User: The target is a bacterial nucleotidyltransferase domain-containing protein.

Target sequence: MSHKKDEIISLLKDFFQVRGDSYQIDMAFLYGSQAGGYPRGDSDVDVAVLFLPNQENEDVIFKRVTEISLSLSGILGKDVNLLVLDRDFKRPMLQYNAIVLGIPVFIRGFDSYIGLYLEALYQMEDFSLFGIEWQLTISERRLKGDFNG

Starting binder: MKIKKLKKDISKEELEELIDEVFEEYEKLLDKFSGSSSEKTKKQKRILKKFLKQIKPFFLQILKNFDSEDRFEIIIILHKKTKEFLKSFNKKQ

Modelled complex:
Amino acid sequence: MSHKKDEIISLLKDFFQVRGDSYQIDMAFLYGSQAGGYPRGDSDVDVAVLFLPNQENEDVIFKRVTEISLSLSGILGKDVNLLVLDRDFKRPMLQYNAIVLGIPVFIRGFDSYIGLYLEALYQMEDFSLFGIEWQLTISERRLKGDFNG
Amino acid sequence: MKIKKLKKDISKEELEELIDEVFEEYEKLLDKFSGSSSEKTKKQKRILKKFLKQIKPFFLQILKNFDSEDRFEIIIILHKKTKEFLKSFNKKQ
Repeated sequence: MSHKKDEIISLLKDFFQVRGDSYQIDMAFLYGSQAGGYPRGDSDVDVAVLFLPNQENEDVIFKRVTEISLSLSGILGKDVNLLVLDRDFKRPMLQYNAIVLGIPVFIRGFDSYIGLYLEALYQMEDFSLFGIEWQLTISERRLKGDFNG
Repeated sequence: MKIKKLKKDISKEELEELIDEVFEEYEKLLDKFSGSSSEKTKKQKRILKKFLKQIKPFFLQILKNFDSEDRFEIIIILHKKTKEFLKSFNKKQ
């Protein structure tokens, strides 16, 4: 179990280290069941990416998403679902799940990563008390295992 | 600054102490920016102090995601961004 998770993380890190610049990727995360540690054997791999700021049209972005998804599926031998993150946080709960609860597998610069991490926290505080309670409960379980002081 | 205390092989306990000291600085900064006695300013200060207590465990979570050699840069950035947020939040009110 942990070897398969560690192998997925390693393969993702290797892919983005080699291909991140050509796809202009700012950061990438493993999230969902594979990140949570309870995947079924046939579980999809949920990957989130944020592209560098640009004005590229939707066709270019769609082509990148398709190529990344197919390449990763071939590498992992599993179906890959690619989530494209956005800096406007149009889907704050989903982006929280990727950025805060997920596992970073590629970070181009820590300044951008930490900025979005803090923004994800601020968005959850600003938008919903019941949504914030749900995410805090999940975070408390992770924090009790990792750094209870 | 407290960054000089950060070593590559800092213990978990030492890291927690450093983060405690950093968050004490944030609370002092809030006291300076909200020197006014207005009820609006007092309410904003309470909200920001609560938020600081909520995000403190996430600083440790962020640091655990990376190797010790990256933690030095990460703490500098975390500190800078948190101070900028606190200043901009107070200014926008």

Model: All structures and binding outcomes here are computed, and none has experimental support.

User: The first candidate changes the binder's threonine 82 to isoleucine, in helix 3, where it has no steady target contact. Does predicted recognition improve?

Model: Yes, it improves, and this becomes the parent. Ile82 only grazes target Trp134, but the pose shifts: binder Phe85, Phe89 and Lys92 reach target Glu133, while binder Lys81 loses its salt bridge to Asp111. The benefit may be indirect.

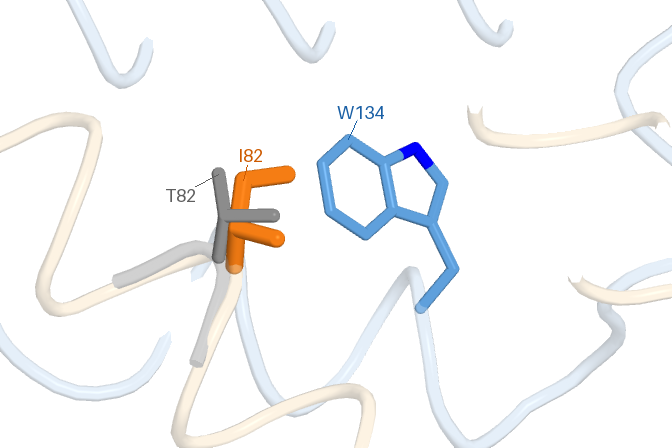
Threonine 82 to isoleucine near target Trp134, with the old side chain gray (overlaid on the new pose), the new orange and the target blue. Here and below, any dashes link polar atoms that lie close in one sampled model; some don't hold up in repeat predictions, and the text doesn't count them.

User: Next, in helix 2, come isoleucine 47 to arginine, glutamine 54 to arginine and isoleucine 62 to threonine. The originals touch target Phe130, Phe127 and Tyr117, respectively. Would predicted binding be unaffected?

Model: No, it would rise, making this the parent. Arg47 hydrogen-bonds to target Leu129's backbone, Arg54 forms a salt bridge with Glu125, and Thr62 hydrogen-bonds to Tyr117. These polar pairings plausibly help, though this candidate cannot separate them.

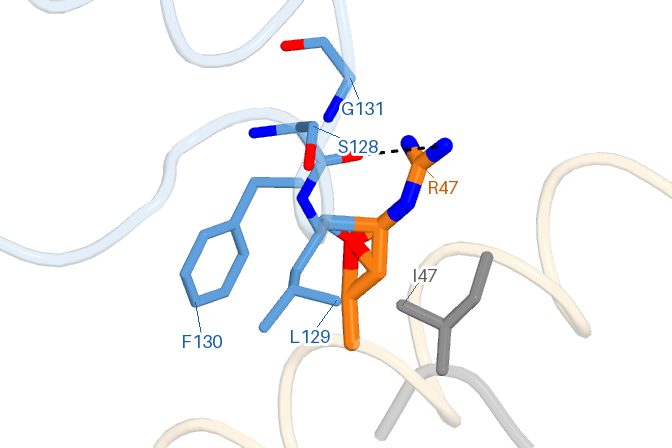
Isoleucine 47 to arginine, with target Leu129 and Phe130.

User: Helix 2's Asn65 rests against target Pro104. Is predicted binding preserved, improved or reduced following asparagine 65 to arginine?

Model: Preserved, so the parent stays. Arg65 touches target Ile103 and hydrogen-bonds to Gly102's backbone, apparently an even trade.

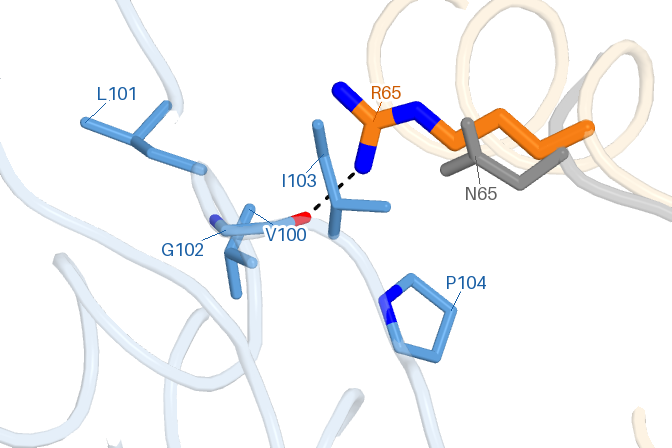
Asparagine 65 to arginine, with target Gly102, Ile103 and Pro104.

User: Do leucine 48 to phenylalanine, isoleucine 74 to leucine and asparagine 90 to lysine improve predicted recognition? Leu48 touches target Phe130; in helix 3, Ile74 touches Phe110 and Ile114, while Asn90 has no steady partner.

Model: No; recognition is essentially unaffected, and the parent stands. Leu74 adds target Tyr113, but neither Phe48 nor Lys90 holds a contact. Gain and loss may cancel.

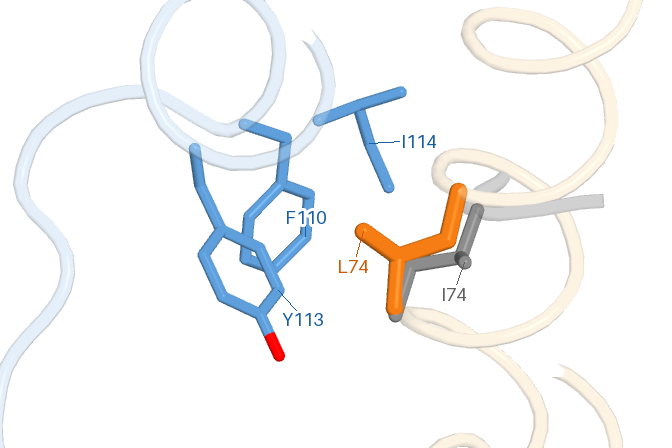
Isoleucine 74 to leucine, with target Phe110, Tyr113 and Ile114.

User: Binder Arg47 lies against target Leu129 and Phe130, bonding to the former's backbone. Would arginine 47 to asparagine leave predicted binding unaffected?

Model: No, it would drop, so we keep the parent. Asn47 retains only Phe130, probably being too short for the backbone bond. Binder Thr62 also loses its bond to target Tyr117.

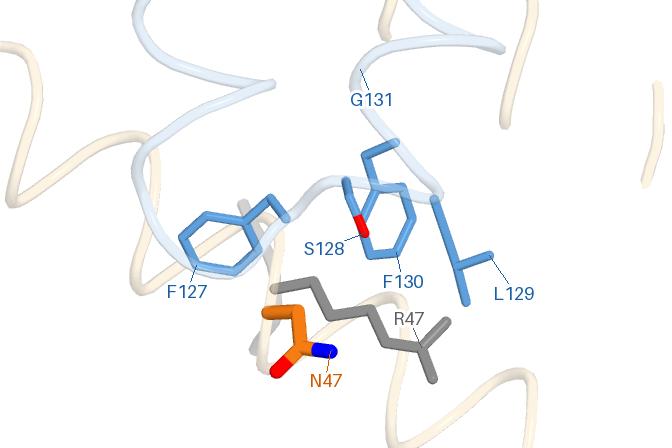
Arginine 47 to asparagine, with target Leu129 and Phe130.

User: Helix 2's Phe58 contacts target Val100 and Leu121, and its backbone bonds to Tyr117. How does predicted binding fare following phenylalanine 58 to tryptophan?

Model: It is greatly reduced, and the edit is dropped. Trp58 keeps those contacts and adds target Leu101, so contacts alone don't explain it. The larger ring may fit poorly.

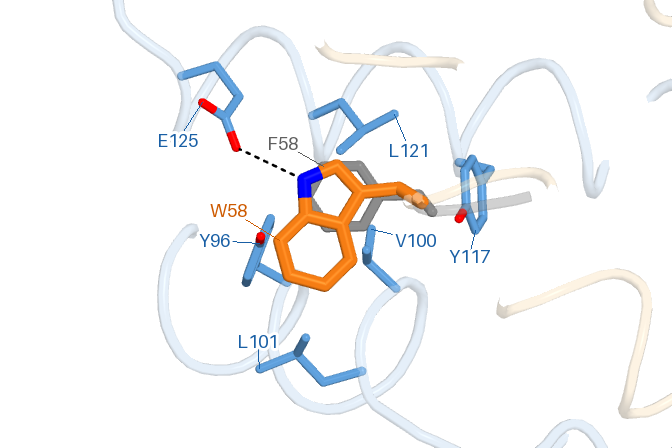
Phenylalanine 58 to tryptophan, with target Val100, Leu101, Tyr117 and Leu121.

User: Consider glutamine 44 to aspartate, arginine 54 to isoleucine, isoleucine 77 to valine and leucine 78 to tyrosine. In helix 2, Gln44 bonds to target Glu133 and Arg54 pairs with Glu125. In helix 3, Ile77 touches Phe110, Asp111 and Ile114, and Leu78 touches Ile114 and Leu118. Does predicted recognition improve?

Model: No, it worsens, and the parent stays. The pose shifts, Asp44 loses contact, Ile54 forfeits the salt bridge and Val77 loses target Asp111, while Tyr78 keeps leucine's partners. The lost polar bonds may matter, but no edit is isolated.

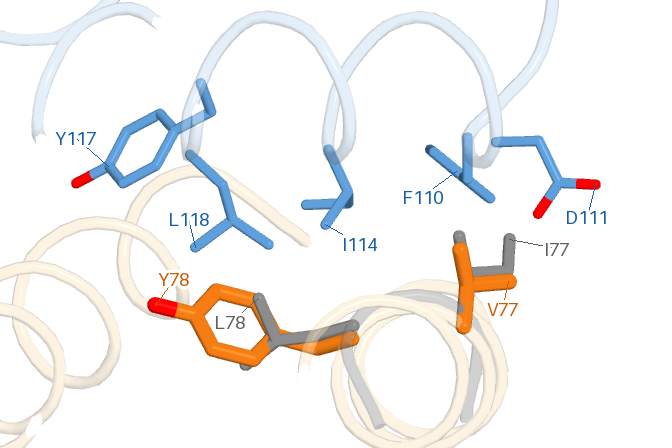
Isoleucine 77 to valine and leucine 78 to tyrosine, with target Phe110, Ile114 and Leu118.

User: What about isoleucine 55 to tyrosine, phenylalanine 58 to leucine, asparagine 65 to tyrosine and phenylalanine 85 to isoleucine? The originals touch target Leu121, the Val100 patch, Pro104 and Trp134, respectively. Would predicted binding be unaffected?

Model: No, it would drop sharply, so none is kept. Tyr55 adds target Tyr96, Tyr65 adds Ile103 and Lys13, Ile85 moves to Leu118, and Leu58 only brushes its neighbors. Bulky Tyr55 might crowd the patch, though the cause is unresolved.

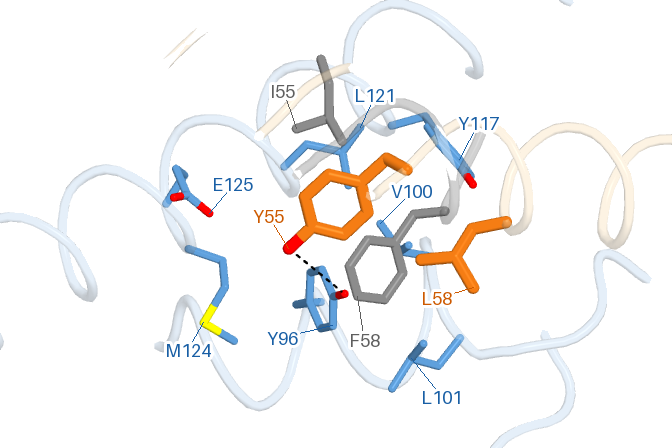
Phenylalanine 58 to leucine and isoleucine 55 to tyrosine, with target Tyr96, Val100 and Leu121.

User: Is predicted binding preserved, improved or reduced following arginine 47 to isoleucine, reverting the residue beside target Leu129 and Phe130?

Model: Reduced, so arginine stays. Ile47 finds no steady contact and its side chain cannot hydrogen-bond. This suggests Arg47 contributed to the earlier three-edit gain.

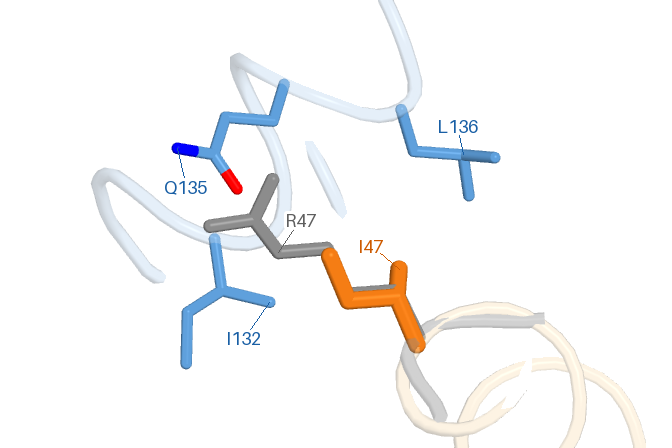
Arginine 47 to isoleucine, with target Ile132, Gln135 and Leu136.

User: Binder Ile77 sits against target Phe110, Asp111 and Ile114. Does isoleucine 77 to methionine improve predicted recognition?

Model: No, it worsens greatly, and the parent remains. Met77 keeps the same partners, but binder Arg47 slips off target Leu129 and Phe130, and binder Leu78 off Ile114. Isoleucine's branched shape may seat the helix better than a flexible chain.

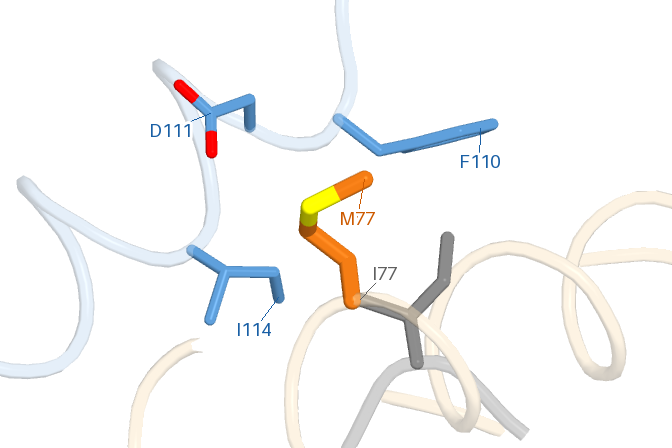
Isoleucine 77 to methionine, with target Phe110, Asp111 and Ile114.

User: Helix 3's Lys81 in this parent pairs with target Asp111 and lies along Ile114, Gly115 and Leu118. Would lysine 81 to isoleucine leave predicted binding unaffected?

Model: No, it would drop, so lysine stays. Ile81 touches target Leu118, Trp134 and Arg141 without the salt bridge, and binder Lys80 nears the like-charged Arg141. Both effects could hurt.

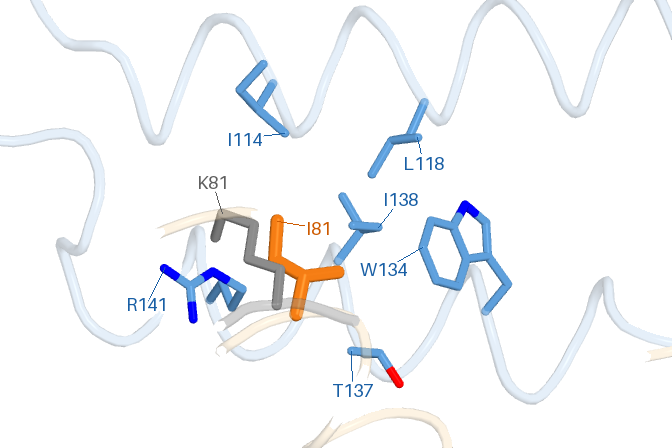
Lysine 81 to isoleucine, with target Leu118, Trp134 and Arg141.

User: Take arginine 47 to threonine, threonine 62 to isoleucine and asparagine 65 to isoleucine. The originals bond to target Leu129, bond to Tyr117 and touch Pro104, respectively. How does predicted binding fare?

Model: It is preserved, and the parent stays. Thr47 touches target Phe127 and Phe130, Ile62 loses contact, and Ile65 keeps Pro104. The pose shifts and binder Arg54 bonds to target Tyr96, perhaps compensating, so Arg47 is not indispensable.

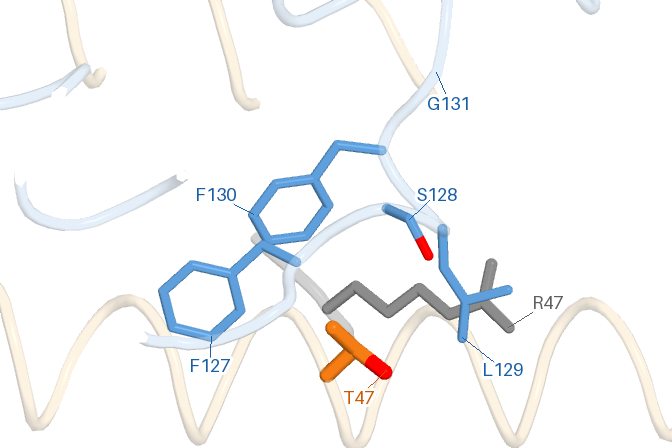
Arginine 47 to threonine, with target Phe127 and Phe130.

User: Do lysine 40 to glutamate, lysine 50 to asparagine, isoleucine 77 to tyrosine and phenylalanine 85 to arginine improve predicted recognition? In helix 2, Lys40 has no steady partner and Lys50 touches target Leu129. Ile77 meets the Phe110 patch, and Phe85 meets Trp134.

Model: No, it worsens greatly, and the candidate is discarded. The binder cannot be placed reliably, so its contacts are unknown. Tyr77 is a suspect, given methionine's result, but only a suspect.

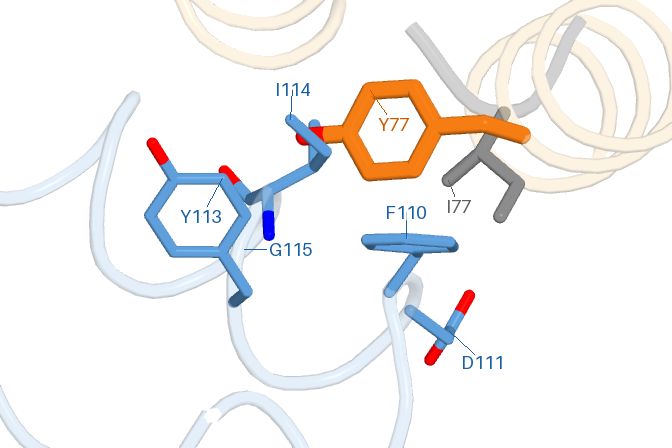
Isoleucine 77 to tyrosine, overlaid on the parent's pose, with target Phe110, Asp111 and Ile114.

User: Would phenylalanine 58 to glutamate, beside target Val100, Leu121 and Tyr117, leave predicted binding unaffected?

Model: No, it would rise, giving a new parent. Glu58 keeps only Val100, while binder Gln44, Arg47 and Phe59 gain target Phe130, Phe127 and Tyr117, respectively. Removing the ring may let helix 2 resettle, but size alone is a doubtful explanation, since the leucine-containing candidate fares badly.

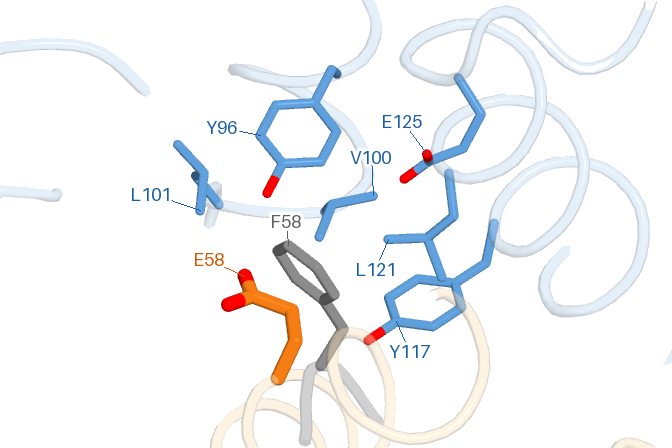
Phenylalanine 58 to glutamate, with target Tyr96, Val100, Tyr117 and Leu121.

User: Helix 3's Asp70 touches target Phe110. Is predicted binding preserved, improved or reduced following aspartate 70 to glutamate?

Model: Preserved, and the parent stays. Glu70 has the same charge and partner, so its extra length seems immaterial.

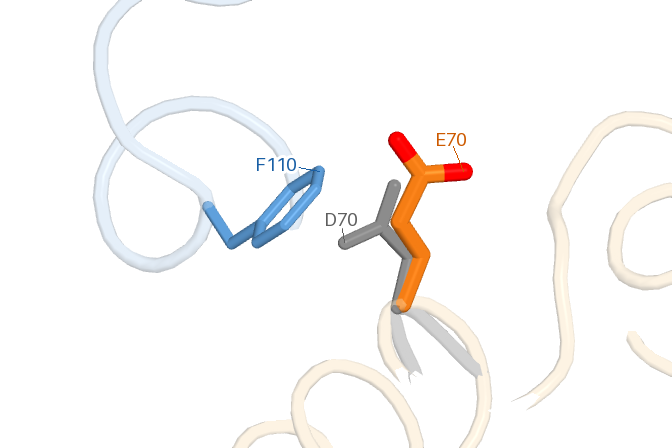
Aspartate 70 to glutamate, with target Phe110.

User: Do glutamine 44 to tyrosine, leucine 78 to tyrosine and serine 88 to arginine improve predicted recognition? Gln44 bonds to the target backbone at Phe130 and Gly131; in helix 3, Leu78 touches Ile114 and Ser88 touches Gln135.

Model: No, it worsens greatly, so none is kept. The binder docks differently: Tyr44 and Arg88 lack steady contacts, and Tyr78 moves to target Tyr122 and Glu125. The added bulk may collectively disfavor the parent's pose.

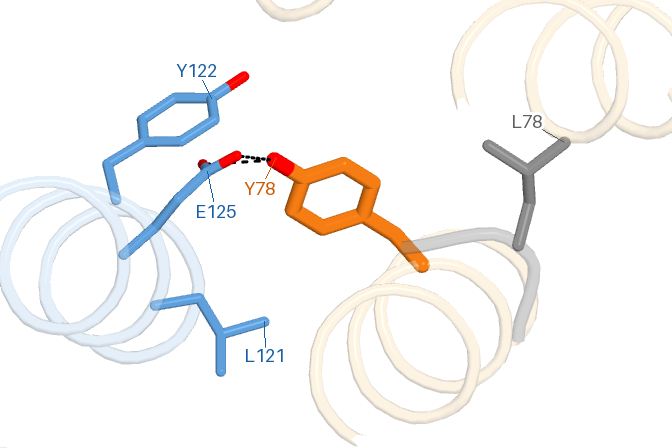
Leucine 78 to tyrosine, with target Leu121, Tyr122 and Glu125.

User: Consider lysine 50 to arginine, isoleucine 55 to threonine, isoleucine 74 to leucine and phenylalanine 85 to methionine. Lys50 now has no steady partner, Ile55 touches target Leu121, Ile74 touches Phe110 and Ile114, and Phe85 touches Ile132 and Trp134. Would predicted binding be unaffected?

Model: No, it would rise, and this becomes the parent. Arg50 forms a salt bridge with target Glu125, Thr55 keeps Leu121, Leu74 adds Tyr113, and Met85 meets Tyr122. Binder Gln44 and Arg47 also bond to Tyr122. Engaging Glu125 and Tyr122 plausibly helps, though no edit earns individual credit.

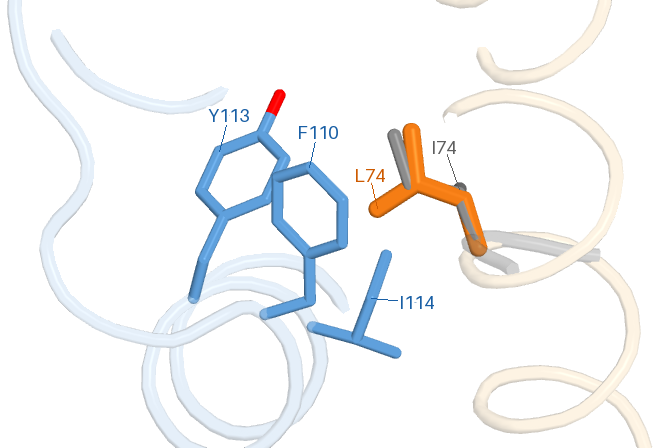
Isoleucine 74 to leucine, with target Phe110, Tyr113 and Ile114.

User: Which design is best overall, and what does this target want?

Model: That last candidate, with a confident interface and predicted binding far better than the start: MKIKKLKKDISKEELEELIDEVFEEYEKLLDKFSGSSSEKTKKQKRRLKRFLKRTKPEFLQTLKNFDSEDRFELIIILHKKIKEMLKSFNKKQ

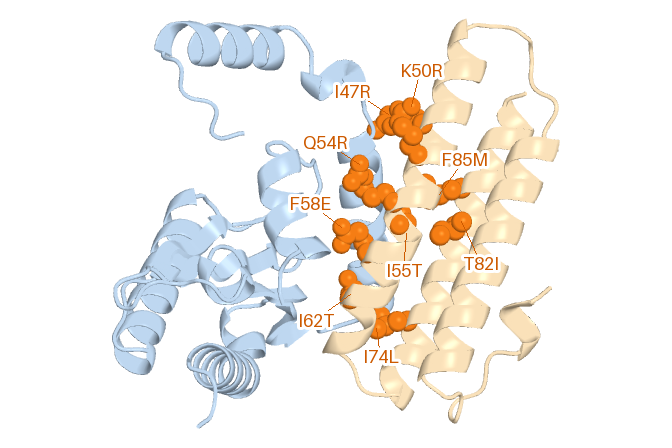
The final complex, target pale blue and binder pale orange, with side chains that differ from the start as orange spheres.

The predictions favor a hydrophobic face on the binder, with Phe66, Leu74 and Ile77 around target Phe110, Tyr113 and Ile114, and Phe51, Leu78, Ile82 and Met85 along target Leu118, Leu121 and Tyr122.

Around it, they favor long positive side chains facing target acids: binder Arg47 to Asp126, Arg50 and Arg54 to Glu125, and Lys81 to Asp111. Polar binder residues suit the target's tyrosines, with Gln44 bonding to Tyr122, Glu58 to Tyr96 and Thr62 to Tyr117. Binder positions 65 and 70 tolerate the edits tried singly.

The predictions disfavor tryptophan at binder position 58, methionine at 77, isoleucine at 81, and asparagine or isoleucine at 47. Tyrosine at 55, 77 or 78 is suspect, though seen only alongside other edits.